# Tuning a minibinder against PhnG

This site asks a binder to handle several kinds of chemistry at once: a loop with exposed backbone groups, hydrophobic side chains on neighbouring strands and helices, and charges of both signs. The target is the phosphonate C-P lyase system protein PhnG from a Chloroflexota bacterium, and the binder is a 63-residue helical minibinder.

Target sequence: MNNALVEFGSSGWLDALERAFRARVATATPEQLAVPYSMSETYTDPPAGLGSGAALGFHFRIGPTGFEFHRQPADDVDFRIVGSYAAIQELARFAVDDDPARRKQLDGLVASALKAGDMRTQGERSGAASIFAGVHDEVARVTA

Starting binder: MTEFQRIVELNKEIYSLLRELKEEGKASEEEVEDLKQFFQMMDPGDIEHLEEYIELLKKILKR

Predicted complex (target, then binder):
Amino acid sequence: MNNALVEFGSSGWLDALERAFRARVATATPEQLAVPYSMSETYTDPPAGLGSGAALGFHFRIGPTGFEFHRQPADDVDFRIVGSYAAIQELARFAVDDDPARRKQLDGLVASALKAGDMRTQGERSGAASIFAGVHDEVARVTA
Amino acid sequence: MTEFQRIVELNKEIYSLLRELKEEGKASEEEVEDLKQFFQMMDPGDIEHLEEYIELLKKILKR
């Protein structure tokens, strides 16, 4: 294995994602971790060989027992994102790198995916999710 | 107020403004849903971006 990219939604991608989440949990304050929050993502129509028979995605929970990360979607969470594999892949591999022009491009991709019906959300995303700032870009940099 | 508390409050304010847009009839139900979903894909901790979005929603309310 070289420093090559990992396929979006693969085991290697989920490994990178879990590591990025746990790194932020490790540096979060007790005040930040005291706010319960849970979130799930589901990716539909994946390439053959990914999500064989099961829904592709993940969910996490922050609660009294700490941080939990699970490699399947869940319905009983505070916030859910559901989108096609292709649409979410395009977002997931797009690093912003603190560049306003890239931020604008990403915003445009998000708006396009929502307008096309390729992505939707349910529930309420909490501001507590801010503890995971940087997860997107860290994972995007290694995503194919 | 801590930065974390401010972030939480800004996110709550956006949800409140979205509800007001719907209740006041200042945007269609579809338009409110689109605005909500776009907000939910933004970085929840980017204070400047959140404040810009609050300003956008307030302008729609003034229509």
């Amino acid at each position: 294995m070289n420093n090559a990219l990992v396929e979006f939604g693969s085991s290697g991608w989920l490994d990178a994602l879990e590591r990025a989440f746990r790194a932020r949990v490790a540096t979060a304050t007790p005040e930040q971790l005291a706010v319960p929050y849970s979130m799930s993502e589901t990716y539909t129509d994946p390439p053959a060989g990914l999500g064989s028979g099961a829904a592709l995605g993940f969910h996490f929970r922050i609660g009294p027992t700490g941080f939990e990360f699970h490699r399947q979607p869940a319905d009983d969470v505070d916030f859910r994102i559901v989108g096609s594999y292709a649409a979410i892949q395009e977002l997931a591999r797009f690093a912003v790198d603190d560049d306003p022009a890239r931020r604008k491009q990403l915003d445009g991709l998000v708006a396009s995916a929502l307008k096309a019906g390729d992505m939707r959300t349910q529930g309420e995303r909490s501001g507590a999710a801010s503890i995971f700032a940087g997860v997107h870009d860290e994972v995007a940099r290694v995503t194919a | 107020m801590t930065e974390f508390q401010r972030i939480v409050e800004l996110n709550k304010e956006i949800y409140s403004l979205l509800r007001e847009l719907k209740e006041e009839g200042k945007a269609s139900e579809e338009e409110v849903e689109d605005l909500k979903q776009f907000f939910q894909m933004m970085d929840p901790g980017d204070i400047e971006h959140l404040e810009e979005y609050i300003e956008l929603l307030k302008k729609i309310l003034k229509r």

All structures and outcomes here are computed predictions, not laboratory measurements. Each step makes substitutions in the current lead, initially the starting binder, and is compared with it.

## Step 1: V8Q and P44Y

Binder V8, in helix 1, grazes target G127 and A128, while the binder's loop residue P44 rests against target R125, A129 and S130. Here is what the pair does: it leaves predicted affinity about unchanged, and is not kept.

Q8 meets target G127 and hydrogen-bonds to the A128 backbone, and Y44 keeps proline's partners. The added contacts bring no evident net benefit.

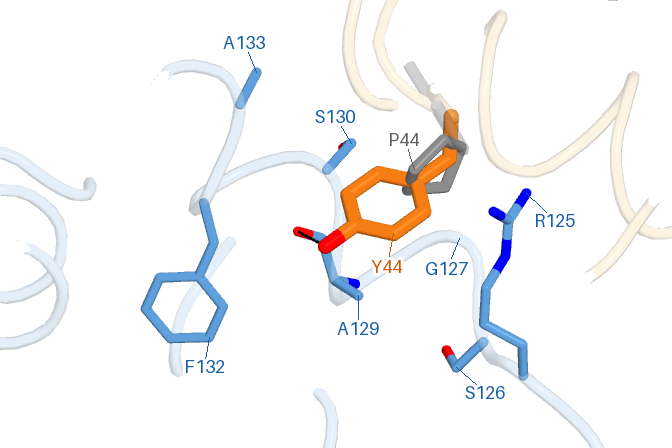
P44Y, with the old side chain gray, the new one orange and target residues, including R125, A129 and S130, blue. Dashes in these pictures mark polar contacts in a single prediction; a bond that most other predictions lack is treated as absent in the text.

## Step 2: N11K

Binder N11, in helix 1, hydrogen-bonds to target R125 and lies against G127. Predicted affinity following N11K turns out lower.

K11 only brushes the target loop. A long, positive side chain probably fits poorly beside the target's arginine.

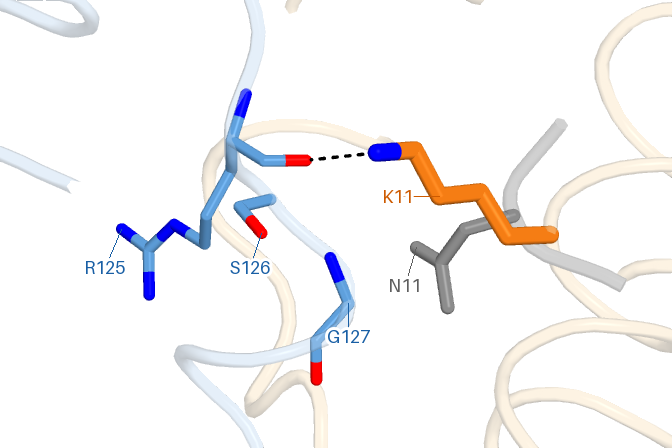
N11K beside target R125, S126 and G127.

## Step 3: Q37N and P44E

Binder Q37, in helix 2, touches target L114 and R120 and hydrogen-bonds to the T121 backbone; binder P44 sits on the target loop. With both substitutions, the binder is predicted to hold the target less firmly.

N37 still touches target L114 and bonds to T121, but loses R120 and the backbone bond. E44 keeps proline's partners. The shorter reach at 37 may matter, though either substitution could be responsible.

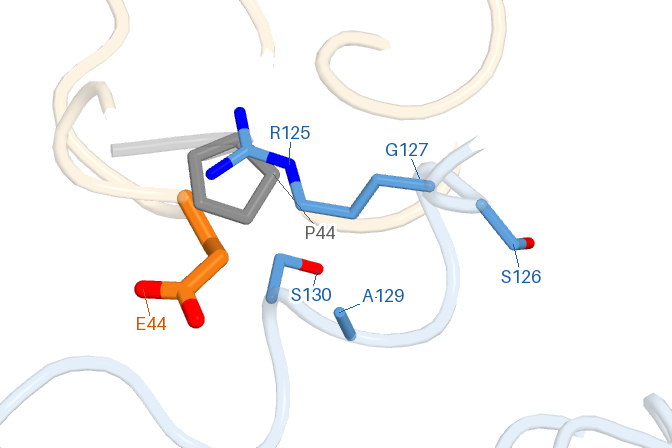
P44E near target R125, A129 and S130.

## Step 4: F4L

Binder F4, in helix 1, lies across target E31, Q32, V35 and A128. Changing it to leucine lowers predicted affinity.

L4 reaches only target Q32, suggesting that it takes the larger ring to bridge the target's helix and the region around A128.

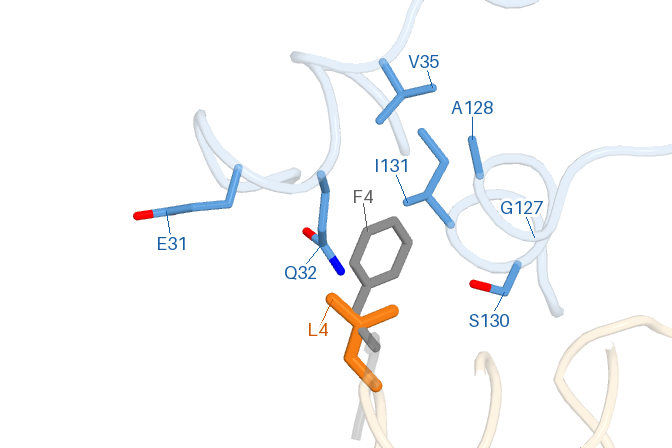
F4L among target E31, Q32, V35 and A128.

## Step 5: Y15N

Binder Y15, in helix 1, leans on target E124 and hydrogen-bonds to the R125 backbone. Computed affinity following Y15N turns out far lower.

N15 still touches target E124, but the backbone bond is gone. Asparagine is probably too short to deliver a hydrogen-bonding group that far.

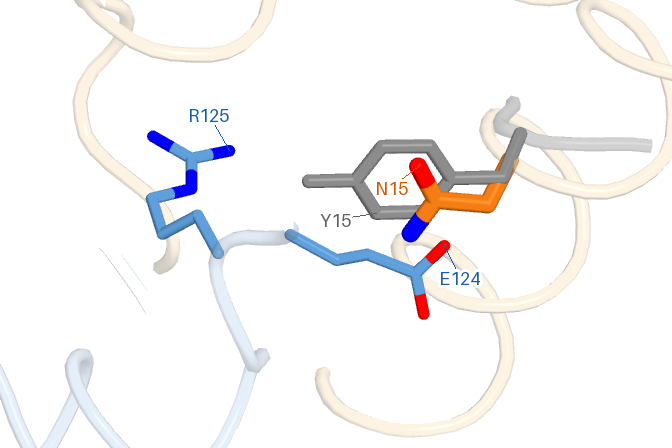
Y15N beside target E124 and R125.

## Step 6: F39Q

Binder F39, in helix 2, hydrogen-bonds to target R125 through its own backbone. With F39Q, the modelled binder holds on about as firmly, and the current lead stays.

Q39 makes the same bond, as suits an interaction that needs no particular side chain.

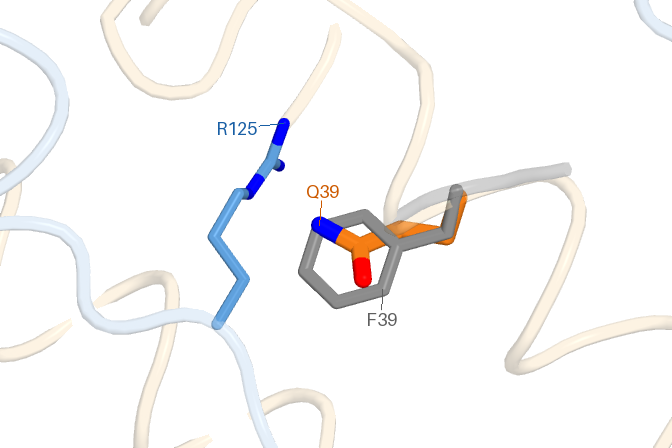
F39Q next to target R125.

## Step 7: F38W and Q40V

In helix 2, binder F38 covers target D107, V110 and A111. Binder Q40 touches target F79 and hydrogen-bonds to T121, to the G123 backbone and, through its own backbone, to R125. Together the substitutions leave predicted affinity roughly unchanged, and are not adopted.

W38 finds no lasting contact, while V40 retains only target F79 and the backbone bond to R125. The lost contacts appear dispensable in this combination.

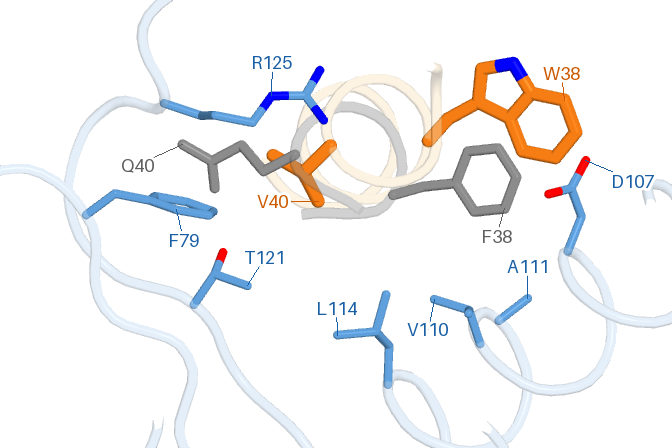
Q40V and F38W with target F79, V110, T121 and R125.

## Step 8: F38K

Lysine replaces the binder's F38 ring, which lies on the target helix bearing D107, V110 and A111. Predicted affinity turns out much the same, so F38 remains.

K38 merely skims target A111 and L114, again suggesting that the ring contributes little.

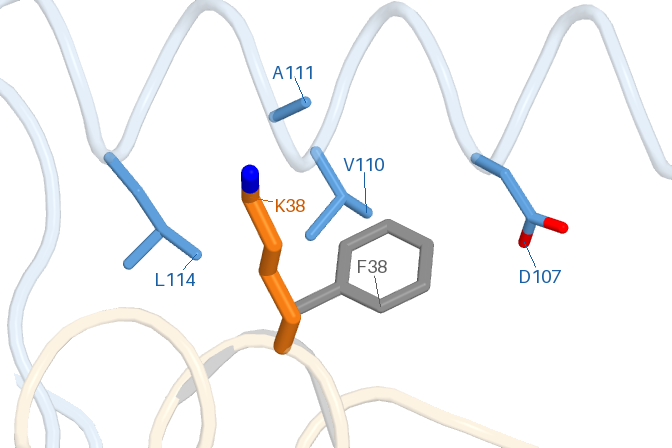
F38K facing target D107, V110, A111 and L114.

## Step 9: I7N

Binder I7, in helix 1, rests on target S130. With I7N, the binder is predicted to hold the target more firmly, and it becomes the current lead.

N7 still touches target S130, whose hydroxyl may prefer a polar neighbour. Elsewhere, binder V8 settles against target G127, and target R103 gains a contact with binder H49 and a salt bridge with binder E52. The benefit could therefore be indirect.

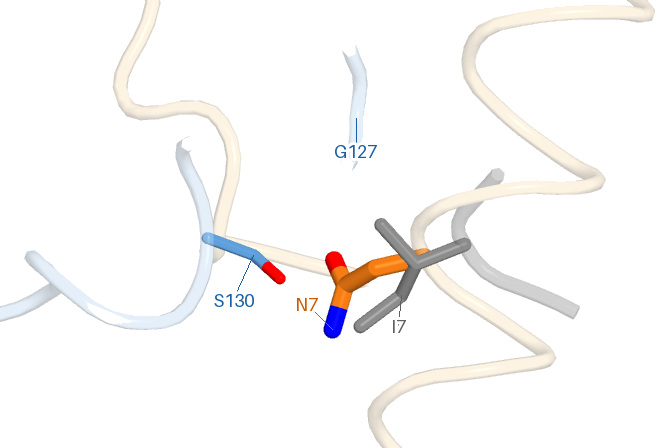
I7N near target G127 and S130.

## Step 10: N11L

Binder N11, bonded to target R125 and touching G127, becomes a nonpolar residue of similar size. The effect is a large drop in predicted affinity.

L11 presses against target R125 and S126 without the hydrogen bond. Taken with N11K, this suggests that the loop favors a compact, neutral, polar partner here.

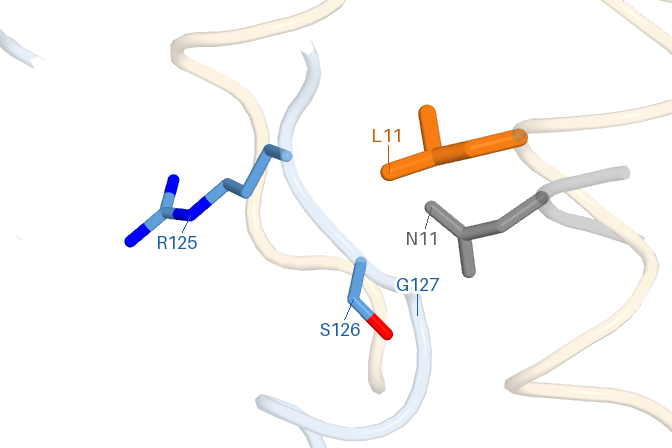
N11L beside target R125, S126 and G127.

## Step 11: P44H

Binder P44 contacts target R125, A129 and S130. Modelled affinity following P44H comes out lower.

H44 keeps those partners and adds a hydrogen bond to target R125, so the contacts do not explain the loss. Nor does proline seem strictly required, since tyrosine is tolerated alongside V8Q.

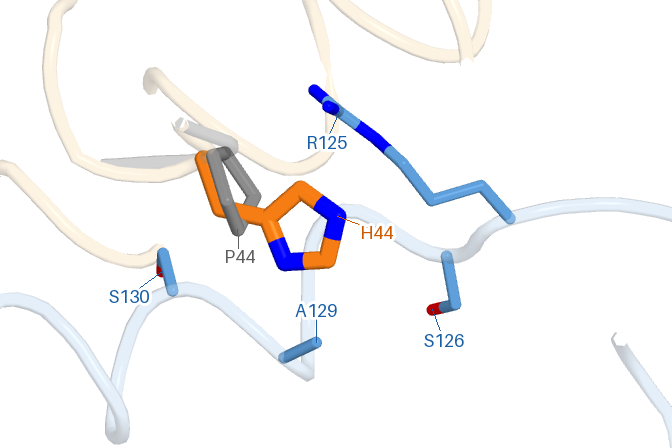
P44H with target R125, S126, A129 and S130.

## Step 12: N7I and I54V

Binder N7, on target S130, reverts to isoleucine, while binder I54, in helix 3 and without stable target contact, becomes valine. With both, the predicted hold is about as firm, and the current lead keeps N7 and I54.

I7 touches target G127 and S130. Undoing step 9 might be expected to cost something; either I54V compensates or asparagine's advantage is not robust.

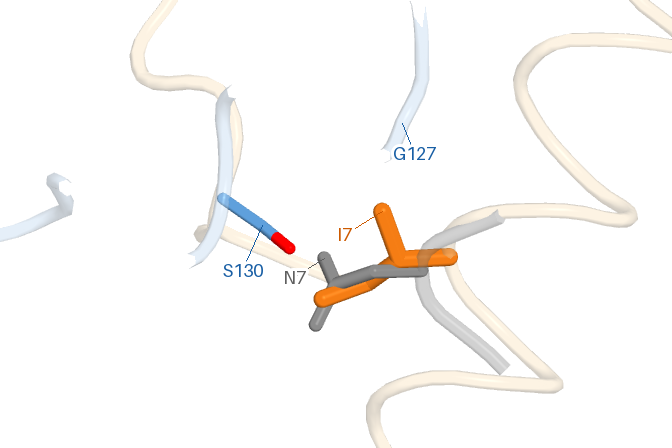
N7I near target G127 and S130.

## Step 13: K36M and H49Q

Binder K36, in helix 2, hardly reaches target G123. Binder H49, in helix 3, touches target R103 and hydrogen-bonds to D107. The pair leaves computed affinity about level and is not carried forward.

M36 has no persistent contact, and Q49 keeps only the bond to target D107, which may be enough to stand in for histidine.

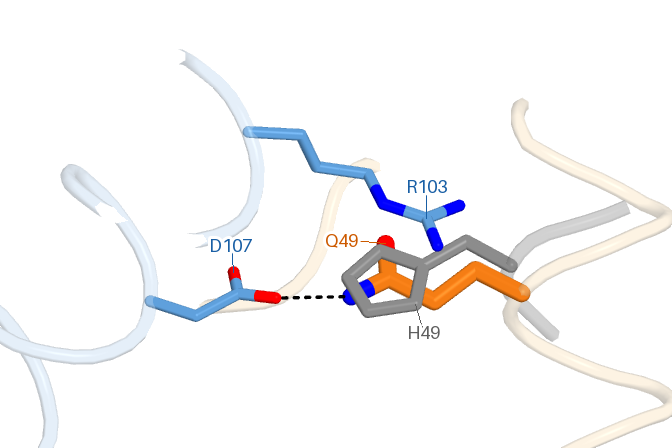
H49Q facing target R103 and D107.

## Step 14: Q5D

Binder Q5, in helix 1, hydrogen-bonds to target E31. Predicted affinity following Q5D turns out essentially unchanged, and Q5 stays.

D5 makes no stable contact with the target, so the original bond is probably worth little.

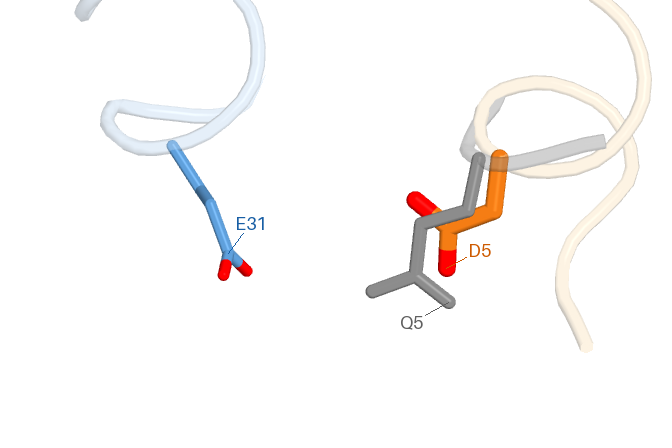
Q5D near target E31.

## Step 15: Y15Q and M42Y

Binder Y15 touches target E124 and bonds to the R125 backbone; the binder's loop residue M42 bonds to R125 through its own backbone. With these substitutions, the binder is predicted to hold on far less firmly.

Y42 preserves its backbone bond, whereas Q15 retains only the contact with target E124. The resemblance to Y15N points toward position 15, although M42Y may contribute.

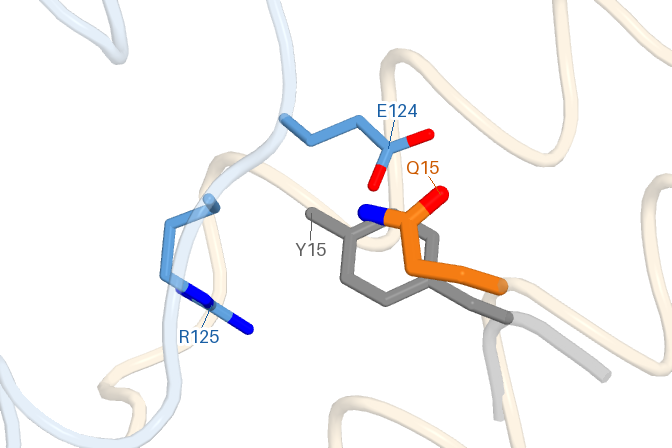
Y15Q beside target E124 and R125.

## Step 16: D43E and H49R

The binder's loop residue D43 lightly brushes target R125, A133 and G134, while binder H49 touches target R103 and bonds to D107. The pair raises predicted affinity, and both substitutions join the current lead.

The longer E43 hydrogen-bonds to the target's G134 backbone. R49 forms a salt bridge with target D107 while lying against the like-charged R103. Either new bond might outweigh that repulsion, but neither substitution is tested alone.

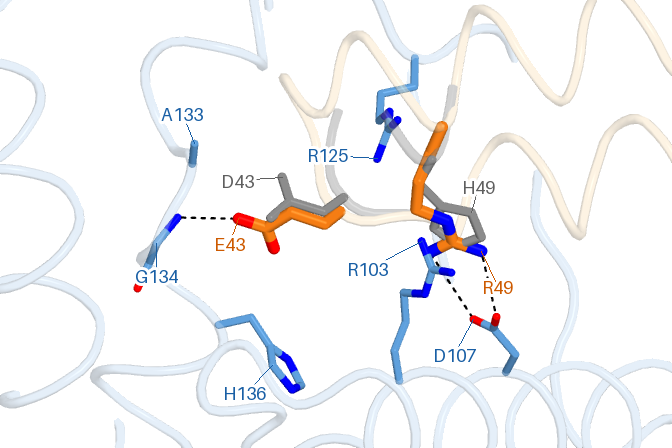
H49R and D43E with target R103, D107, R125 and G134.

## Step 17: Y15K and M42A

Binder Y15 lies on target E124 and bonds to the R125 backbone, and the backbone of binder M42 also bonds to R125. Predicted affinity following the pair turns out far lower.

A42 keeps its backbone bond. K15 gains a salt bridge with target E124 but loses the bond to R125. Charge pairing apparently cannot replace tyrosine, though M42A may share the blame.

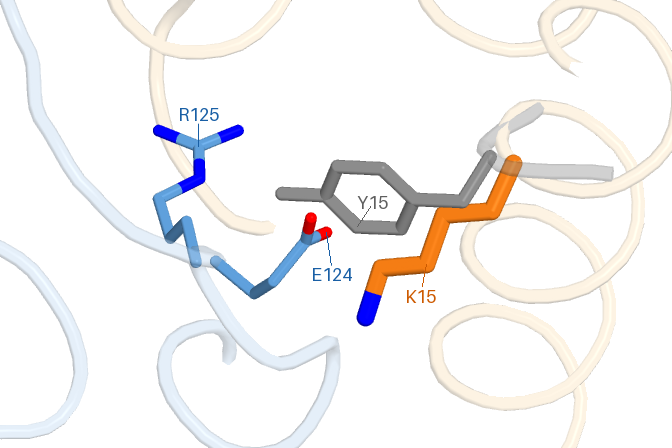
Y15K beside target E124 and R125.

## The design with I7N, D43E and H49R

The best design comes from step 16. It is predicted to bind better than the starting binder, and its interface is modelled with confidence.

Final binder: MTEFQRNVELNKEIYSLLRELKEEGKASEEEVEDLKQFFQMMEPGDIERLEEYIELLKKILKR

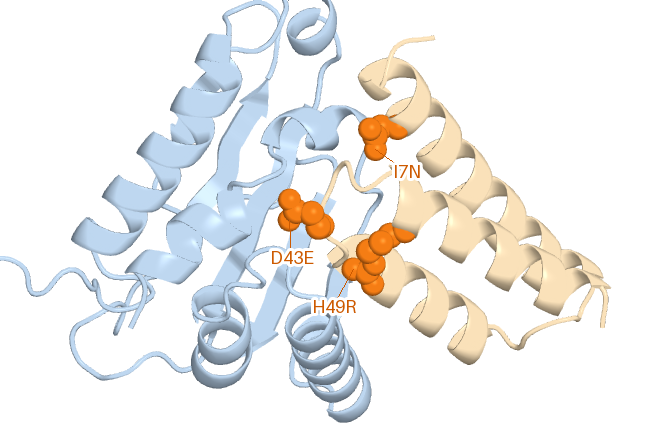
The final complex, with the target pale blue, the binder pale orange and the I7N, D43E and H49R side chains as orange spheres.

## What this target wants

The predictions favor a binder whose helix 1 fits the target from E124 to S130. At binder position 15 they favor tyrosine, which reaches the target's R125 backbone, and at position 4 a broad aromatic ring. Position 11 prefers compact, polar asparagine, although its hydrogen bond is absent from the final design and cannot be the whole reason.

In helix 2, binder Q37 bonds to the target's T121 backbone, and binder M41, never varied, lies against hydrophobic target I81, V110 and M119. The predictions also favor binder E43 and R49 together, facing target G134 and D107, and more tentatively a polar N7. Binder positions 5, 38 and 39 tolerate the substitutions tried.

The changes to avoid, on these predictions, are replacing binder Y15, shrinking F4 to leucine, putting lysine or leucine at 11 or histidine at 44, and combining Q37N with P44E.